User: The target is a bacterial protein listed as "Cytoplasmic protein".

Target sequence: MITNDVLRRVRYALQLNDKKMLGIFASVDNAIDEKYLHSIIAKEGEENFVFCRDSLLSLFLDGLIDEKRGKKEGSSPVILSAKAILSNNDILRKLRIALNFKEQDMLDALESAEFPVSKSELSALFRKRDHRNYKECGDQLLRNFLNGITKRFRGTTPSE

Starting nanobody, numbered sequentially: QVQLQESGGGLVQTGGSLRLSCKASGRTFFINYMAWSRQAPGKQREFVASINSFSGKAYYSGSVKGRFTVSRDNAKETVYLQMNDLKPEDSAVYYCAAIINGVGLRRLEDYDYWGRGTQVTVSS

Predicted structure:
């Protein structure tokens, strides 16, 4: 699952229209226009597809956190290197923060997508990478989490 | 596939002004940020200014803030650097840079596309 898929699935799950999406990018000092937005939410293989770098997805998720939780005065956006890799664990953590999800909310979302995990497995996904019990978040887990929040906020799962 | 061409360099007296241009060609629609850098002989390339292609928000190094202005003309796919109150320390080759599908701001290592440079020489 690539960054564009994450962006597109978050947009769908949270019912973010173009104006809202553009506003989220603008709020982290990285304004874009509608044509550009449609290129980074396009599916791989579409004519207008442009790969979304991990740093751009990270900024979007930070803007989403600000939109959902409120922005601290005087804070500046965190800008990752253009070569940075955003792990699925990082994506999952940012989504959890944005949604203000407690442990049980996370477990429920995964269960609703028929991908239940134990409390200890969930905890391992949020440990620091150097922790001996750290567990890497796979694409299947992230996809099912996104399906679970889609069901929670829309009552349906998107195709693909 | 972005090509960048700088122009407008030259010889100028201390206190003078120059305006640099950088024309982008190729897949320019996807450029998020454009930047100016400079490199003097024996020194590392340093950040000068950058601009968001959509909002026009600009960022400057401390050494040029208040003297230099970066601007854009998206219809001409060109970025400008207006350099005022020039000092001998501003003498350098000035390079234009761009990034697509990402964020550039002040870190030159984030920019993928680079022009060939234009020489600016400020004499006493």
């Amino acid at each position: 699952m690539i960054t564009n898929d994450v962006l597109r699935r978050v947009r769908y799950a949270l019912q973010l229209n173009d104006k809202k999406m553009l506003g989220i990018f603008a709020s982290v000092d990285n304004a874009i226009d509608e044509k550009y937005l449609h290129s980074i939410i396009a599916k791989e293989g579409e004519e207008n597809f442009v790969f979304c770098r991990d740093s751009l997805l990270s900024l979007f998720l930070d803007g989403l956190i600000d939109e959902k939780r409120g922005k601290k005065e005087g804070s500046s956006p965190v800008i990752l290197s253009a070569k940075a890799i955003l792990s699925n664990n990082d994506i999952l953590r940012k989504l959890r923060i944005a949604l203000n999800f407690k442990e049980q909310d996370m477990l429920d979302a995964l269960e609703s997508a028929e991908f239940p995990v134990s409390k200890s497995e969930l905890s391992a996904l949020f440990r620091k990478r150097d922790h001996r019990n750290y567990k890497e978040c796979g694409d299947q887990l992230l996809r099912n989490f996104l399906n679970g929040i889609t069901k929670r906020f829309r009552g349906t799962t998107p195709s693909e | 596939q972005v090509q960048l061409q700088e122009s407008g360099g030259g010889l100028v007296q201390t206190g003078g002004s120059l305006r640099l241009s950088c024309k982008a060609s190729g897949r320019t629609f996807f450029i998020n940020y454009m930047a100016w850098s400079r490199q003097a002989p024996g020194k590392q390339r340093e950040f000068v200014a950058s601009i968001n292609s959509f909002s026009g928000k600009a960022y400057y190094s401390g050494s040029v803030k208040g003297r230099f202005t970066v601007s854009r003309d998206n219809a001409k796919e060109t970025v400008y650097l207006q350099m005022n109150d020039l000092k001998p320390e501003d003498s350098a080759v000035y390079y234009c840079a761009a990034i697509i599908n990402g964020v550039g701001l002040r870190r030159l290592e984030d920019y993928d596309y680079w022009g060939r440079g234009t020489q600016v020489t400020v004499s006493s």

Expert: All structures and binding effects here come from computed models of the complex, not from measurements.

User: The nanobody's Asn32, in CDR1, hydrogen-bonds to and packs against target Tyr36. What does p.Asn32Tyr do?

Expert: It outperforms the start by a wide margin in silico and becomes the working design. Tyr32 packs against target Ile32, Tyr36 and Leu56 and hydrogen-bonds to the Asn30 backbone. The larger side chain probably fills a hydrophobic patch that asparagine leaves open.

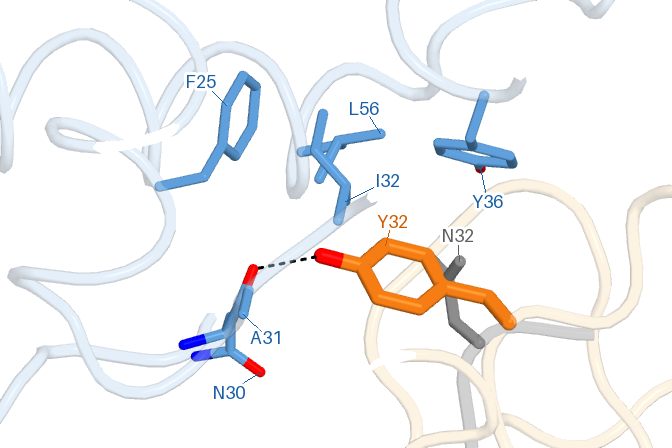
The p.Asn32Tyr change near target Asn30, Ile32, Tyr36 and Leu56, with the old side chain gray, the new one orange and target residues blue. These views use one predicted model apiece and draw its polar contacts as dashes; the description keeps to bonds found in a majority of the models.

User: Lys57 in CDR2 forms a salt bridge with target Asp29. What about p.Lys57Tyr?

Expert: This is predicted to be very harmful. No reliable binding pose emerges, perhaps because neutral tyrosine cannot replace the charge pairing.

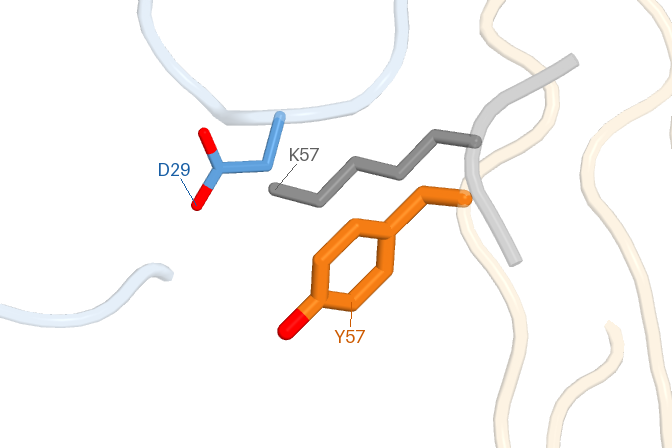
The p.Lys57Tyr change beside target Asp29.

User: Tyr32 touches target Asn30, Ile32, Tyr36 and Leu56. How does p.Tyr32Ser fare?

Expert: It underperforms badly in silico, and its placement on the target is uncertain. Serine keeps a hydroxyl but is presumably too short to span the patch.

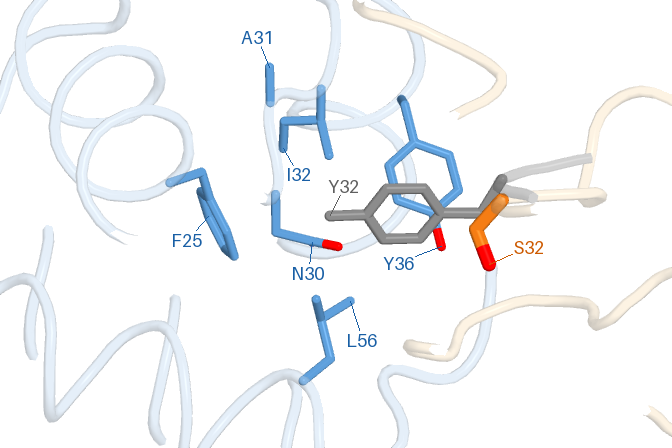
The p.Tyr32Ser change near target Asn30, Ile32, Tyr36 and Leu56.

User: And p.Tyr32Lys, replacing the same contacts?

Expert: It is predicted to be harmless but no better, so Tyr32 stays. Lys32 hydrogen-bonds to target Asn30 and packs against Tyr36. Meanwhile, the nanobody's Val103 and Leu105 leave target Ile79, and Val103 meets Ser55, Leu56 and Leu59. Lysine's long chain, together with this rearrangement, may make up for the ring.

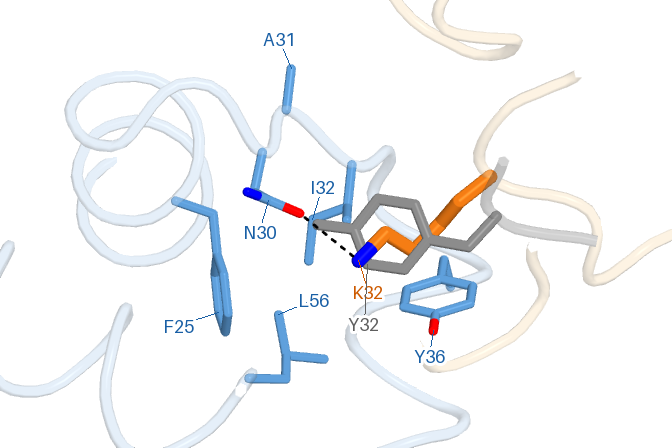
The p.Tyr32Lys change near target Asn30, Ile32, Tyr36 and Leu56.

User: Tyr33 in CDR1 hydrogen-bonds to target Asn30. What happens with p.Tyr33His?

Expert: The design underperforms in silico. His33 keeps a bond to Asn30, but the nanobody's Phe30 loses target Asn48, and its Asn52 loses a bond to the Ala31 backbone. The shorter ring may seat the neighboring loops less well.

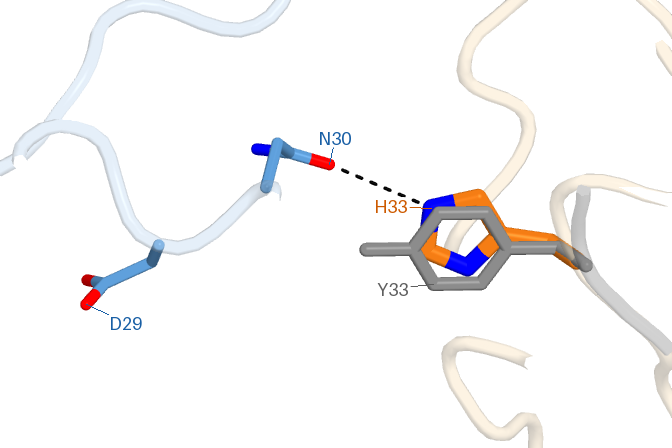
The p.Tyr33His change beside target Asp29 and Asn30.

User: Phe30 in CDR1 rests against target Ser39, Asn48 and Val50. What about p.Phe30Tyr?

Expert: It is predicted to be helpful and joins the working design. Tyr30 touches the same residues, while Arg107 in CDR3 gains contact with target Ser81. A hydroxyl may suit this partly polar surface, though no new hydrogen bond explains the gain.

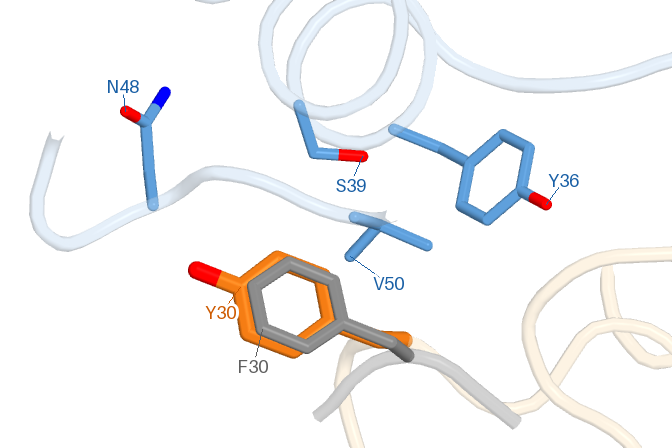
The p.Phe30Tyr change near target Tyr36, Ser39, Asn48 and Val50.

User: Asn101 in CDR3 hydrogen-bonds to the backbones of target Phe51 and Arg53, and also bonds to and packs against the Arg53 side chain. What does p.Asn101Ser do?

Expert: The change is predicted to be harmful. Ser101 still packs against Arg53 and bonds to both backbones, but the bond to the arginine side chain disappears. That likely needs asparagine's longer amide.

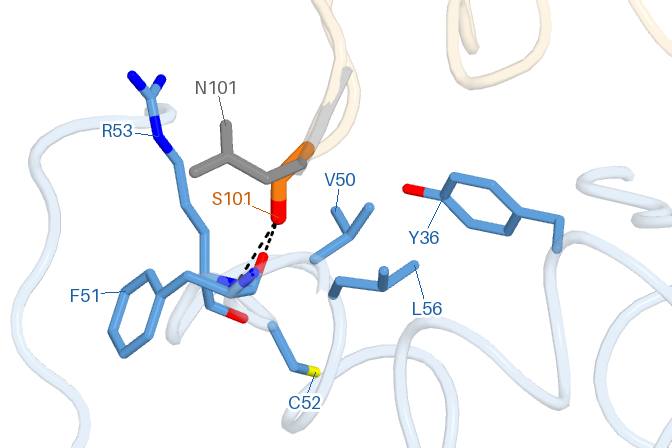
The p.Asn101Ser change near target Phe51 and Arg53.

User: Phe29 in CDR1 lies against target Lys35. How does p.Phe29Ser compare?

Expert: It outperforms the working design in silico and is carried forward. Ser29 keeps that contact and adds a hydrogen bond to Lys35. The nanobody's Tyr30 gains target Lys35 and Tyr36, although Asn101 loses its Phe51 bond. A small polar residue probably suits the lysine and makes room for the neighboring ring.

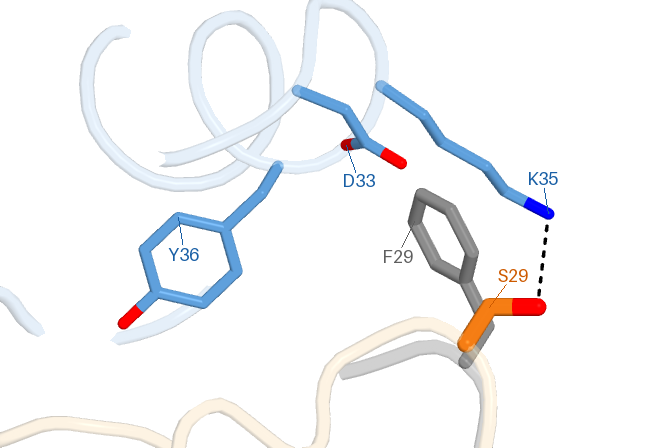
The p.Phe29Ser change near target Asp33, Lys35 and Tyr36.

User: Arg27 in CDR1 hydrogen-bonds to the backbones of target Glu47 and Phe49. What about p.Arg27Phe?

Expert: In silico, it underperforms. Phe27 finds no lasting contact, probably because these backbone carbonyls call for a hydrogen-bond donor, which its ring lacks.

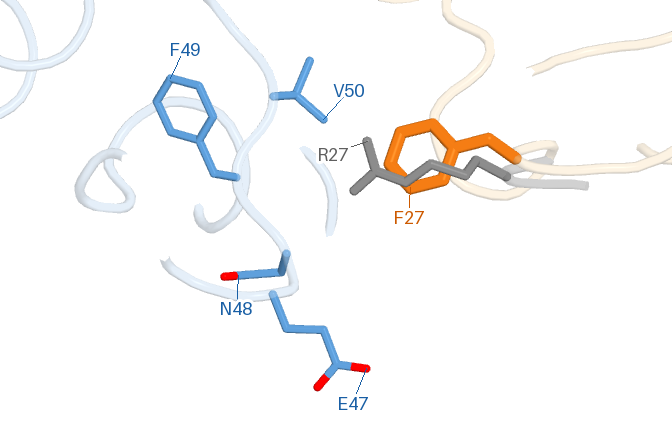
The p.Arg27Phe change beside target Glu47, Asn48, Phe49 and Val50.

User: Gly102 in CDR3 only grazes target Tyr36. What happens with p.Gly102Asp?

Expert: It is predicted to be highly harmful, with no dependable pose. The loop may need glycine's flexibility, or there may be no room for a charged side chain.

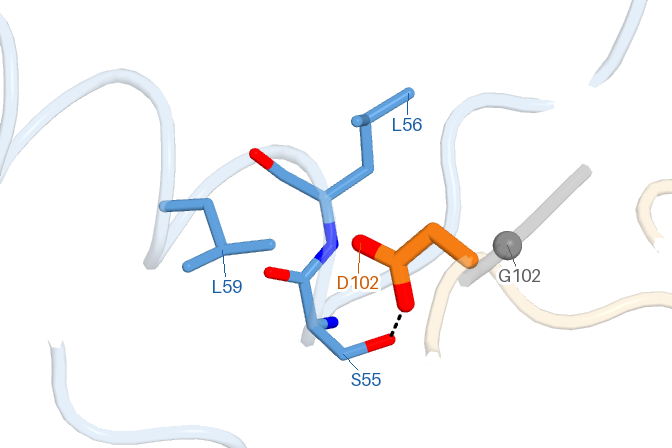
The p.Gly102Asp change near target Ser55, Leu56 and Leu59.

User: Ser55 in CDR2 brushes target Ala31. And p.Ser55Asp?

Expert: This one is predicted to be harmless, without a gain, so serine stays. Asp55 packs against Ala31 but forms no salt bridge, suggesting a tolerant spot at the interface's edge.

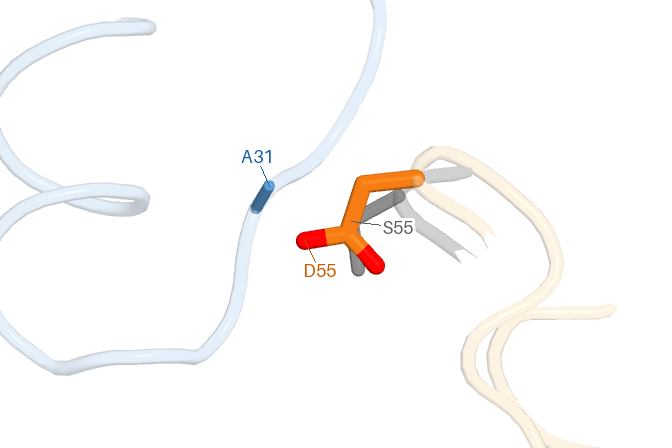
The p.Ser55Asp change beside target Ala31.

User: Tyr32 now packs against target Asn30 as well as Ile32, Tyr36 and Leu56. What does p.Tyr32Asn do here?

Expert: It falls far behind, underperforming the working design in silico. Asn32 bonds to target Asn30 and touches Tyr36 but misses Ile32 and Leu56, and the nanobody's Arg27, Asn52 and Val103 each lose a contact. With lysine tolerated and serine not, length seems to matter more than aromaticity.

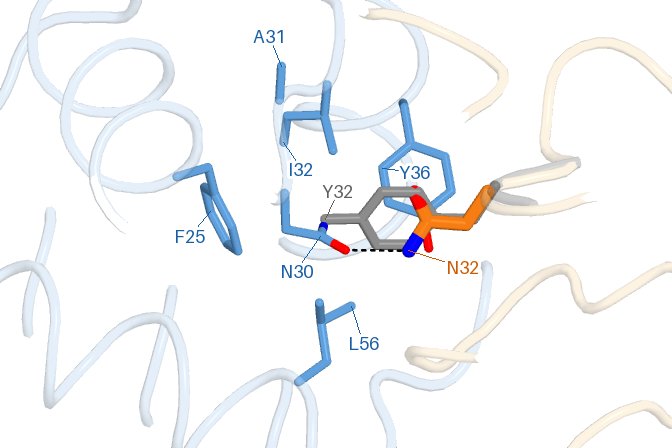
The p.Tyr32Asn change near target Asn30, Ile32, Tyr36 and Leu56.

User: Tyr30 covers target Lys35, Tyr36, Ser39 and Val50. How does p.Tyr30Leu fare?

Expert: It is predicted to be strongly harmful. Leu30 retains only Val50, so a broad, flat ring seems necessary to cover this surface.

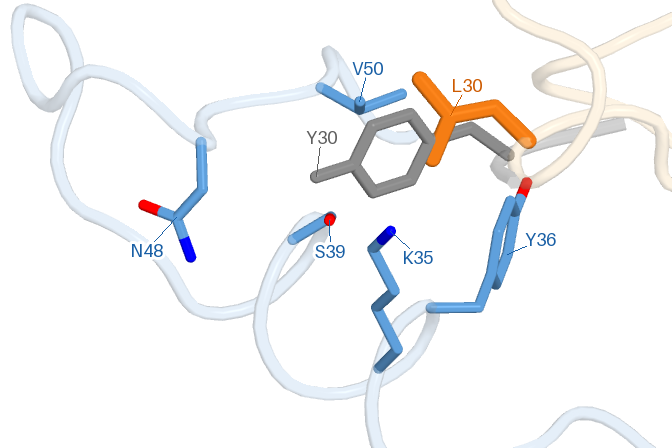
The p.Tyr30Leu change near target Lys35, Tyr36, Ser39 and Val50.

User: Ile99 in CDR3 lightly touches target Arg53 and Ala82. What about p.Ile99Leu?

Expert: It underperforms by a large margin in silico. Leu99 grazes only Arg53, and the nanobody's Arg27 loses its bond to the target Glu47 backbone. These small differences hardly explain the drop; isoleucine's branching may help shape CDR3.

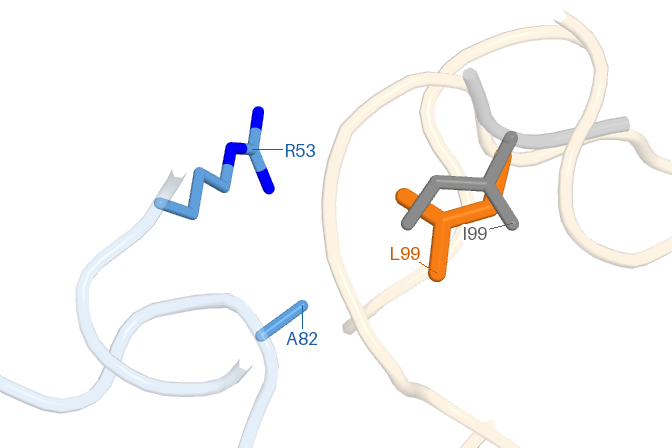
The p.Ile99Leu change near target Arg53 and Ala82.

User: Val103 in CDR3 sits against target Asn30 and Ile79. What does p.Val103His do?

Expert: The change is predicted to be very harmful, leaving the binding mode unresolved. A bulkier, polar ring probably fits this largely hydrophobic spot poorly.

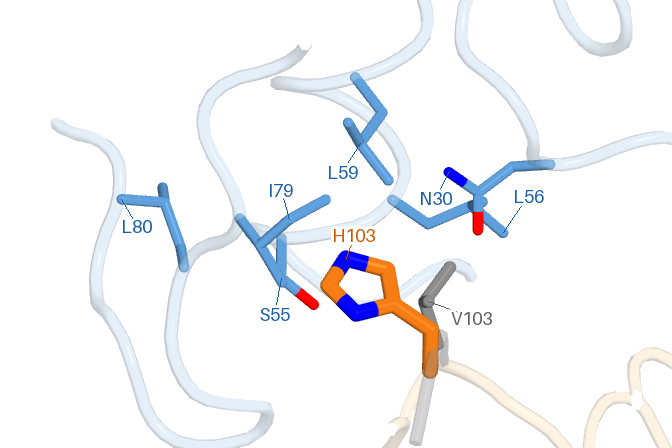
The p.Val103His change near target Asn30, Leu56, Leu59 and Ile79.

User: Tyr33 still hydrogen-bonds to target Asn30. What happens with p.Tyr33Phe?

Expert: The design underperforms in silico. Phe33 loses the bond and only skims Asn30, and the nanobody's Tyr32 stops packing against that residue. Since histidine keeps a bond yet also falls short, both tyrosine's hydroxyl and its reach probably count.

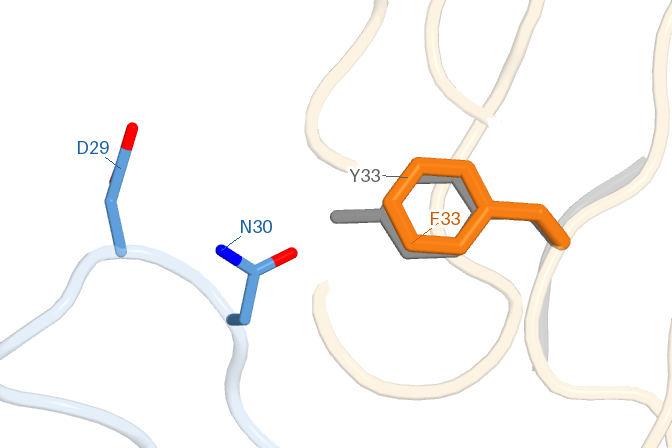
The p.Tyr33Phe change beside target Asp29 and Asn30.

User: Which design is best overall?

Expert: The one carrying p.Phe29Ser, p.Phe30Tyr and p.Asn32Tyr, all in CDR1. It far outperforms the start in silico, and its interface is confidently predicted.

Final sequence: QVQLQESGGGLVQTGGSLRLSCKASGRTSYIYYMAWSRQAPGKQREFVASINSFSGKAYYSGSVKGRFTVSRDNAKETVYLQMNDLKPEDSAVYYCAAIINGVGLRRLEDYDYWGRGTQVTVSS

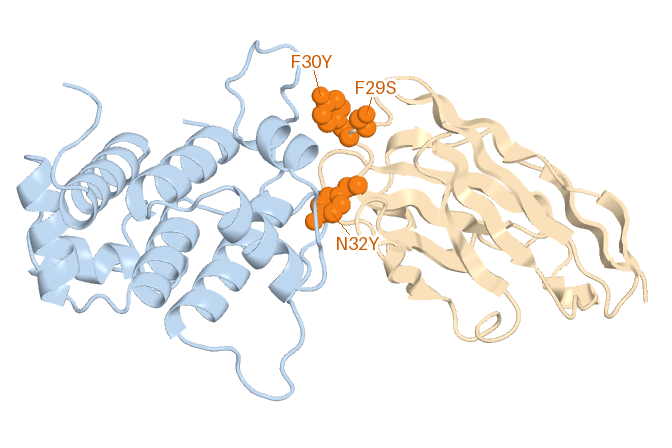
The whole final complex, with the target pale blue, the nanobody pale orange and side chains that differ from the start as orange spheres.

User: What does this target want from a binder?

Expert: The predictions favor a long side chain at nanobody position 32, with tyrosine reaching target Ile32, Tyr36 and Leu56 and lysine performing similarly. They also favor an aromatic ring at 30, preferably tyrosine, beside a small polar residue at 29 that bonds to target Lys35.

Around this core, they favor keeping the polar links: Arg27 to the target's Glu47 and Phe49 backbones, Tyr33 to Asn30, Lys57 to Asp29, and Asn101 to Arg53. CDR3 does best with Ile99, Gly102 and the compact, hydrophobic Val103. The nanobody's Phe54, Leu105, Arg107, Asp110 and Asp112 also contact the target but are untested, while position 55 tolerates aspartate.

The predictions argue against short side chains at 32, losing the ring at 30, aromatic replacements for Arg27 or Lys57, and added bulk or polarity at 102 and 103. Even conservative changes at 33, 99 and 101 are predicted to be harmful.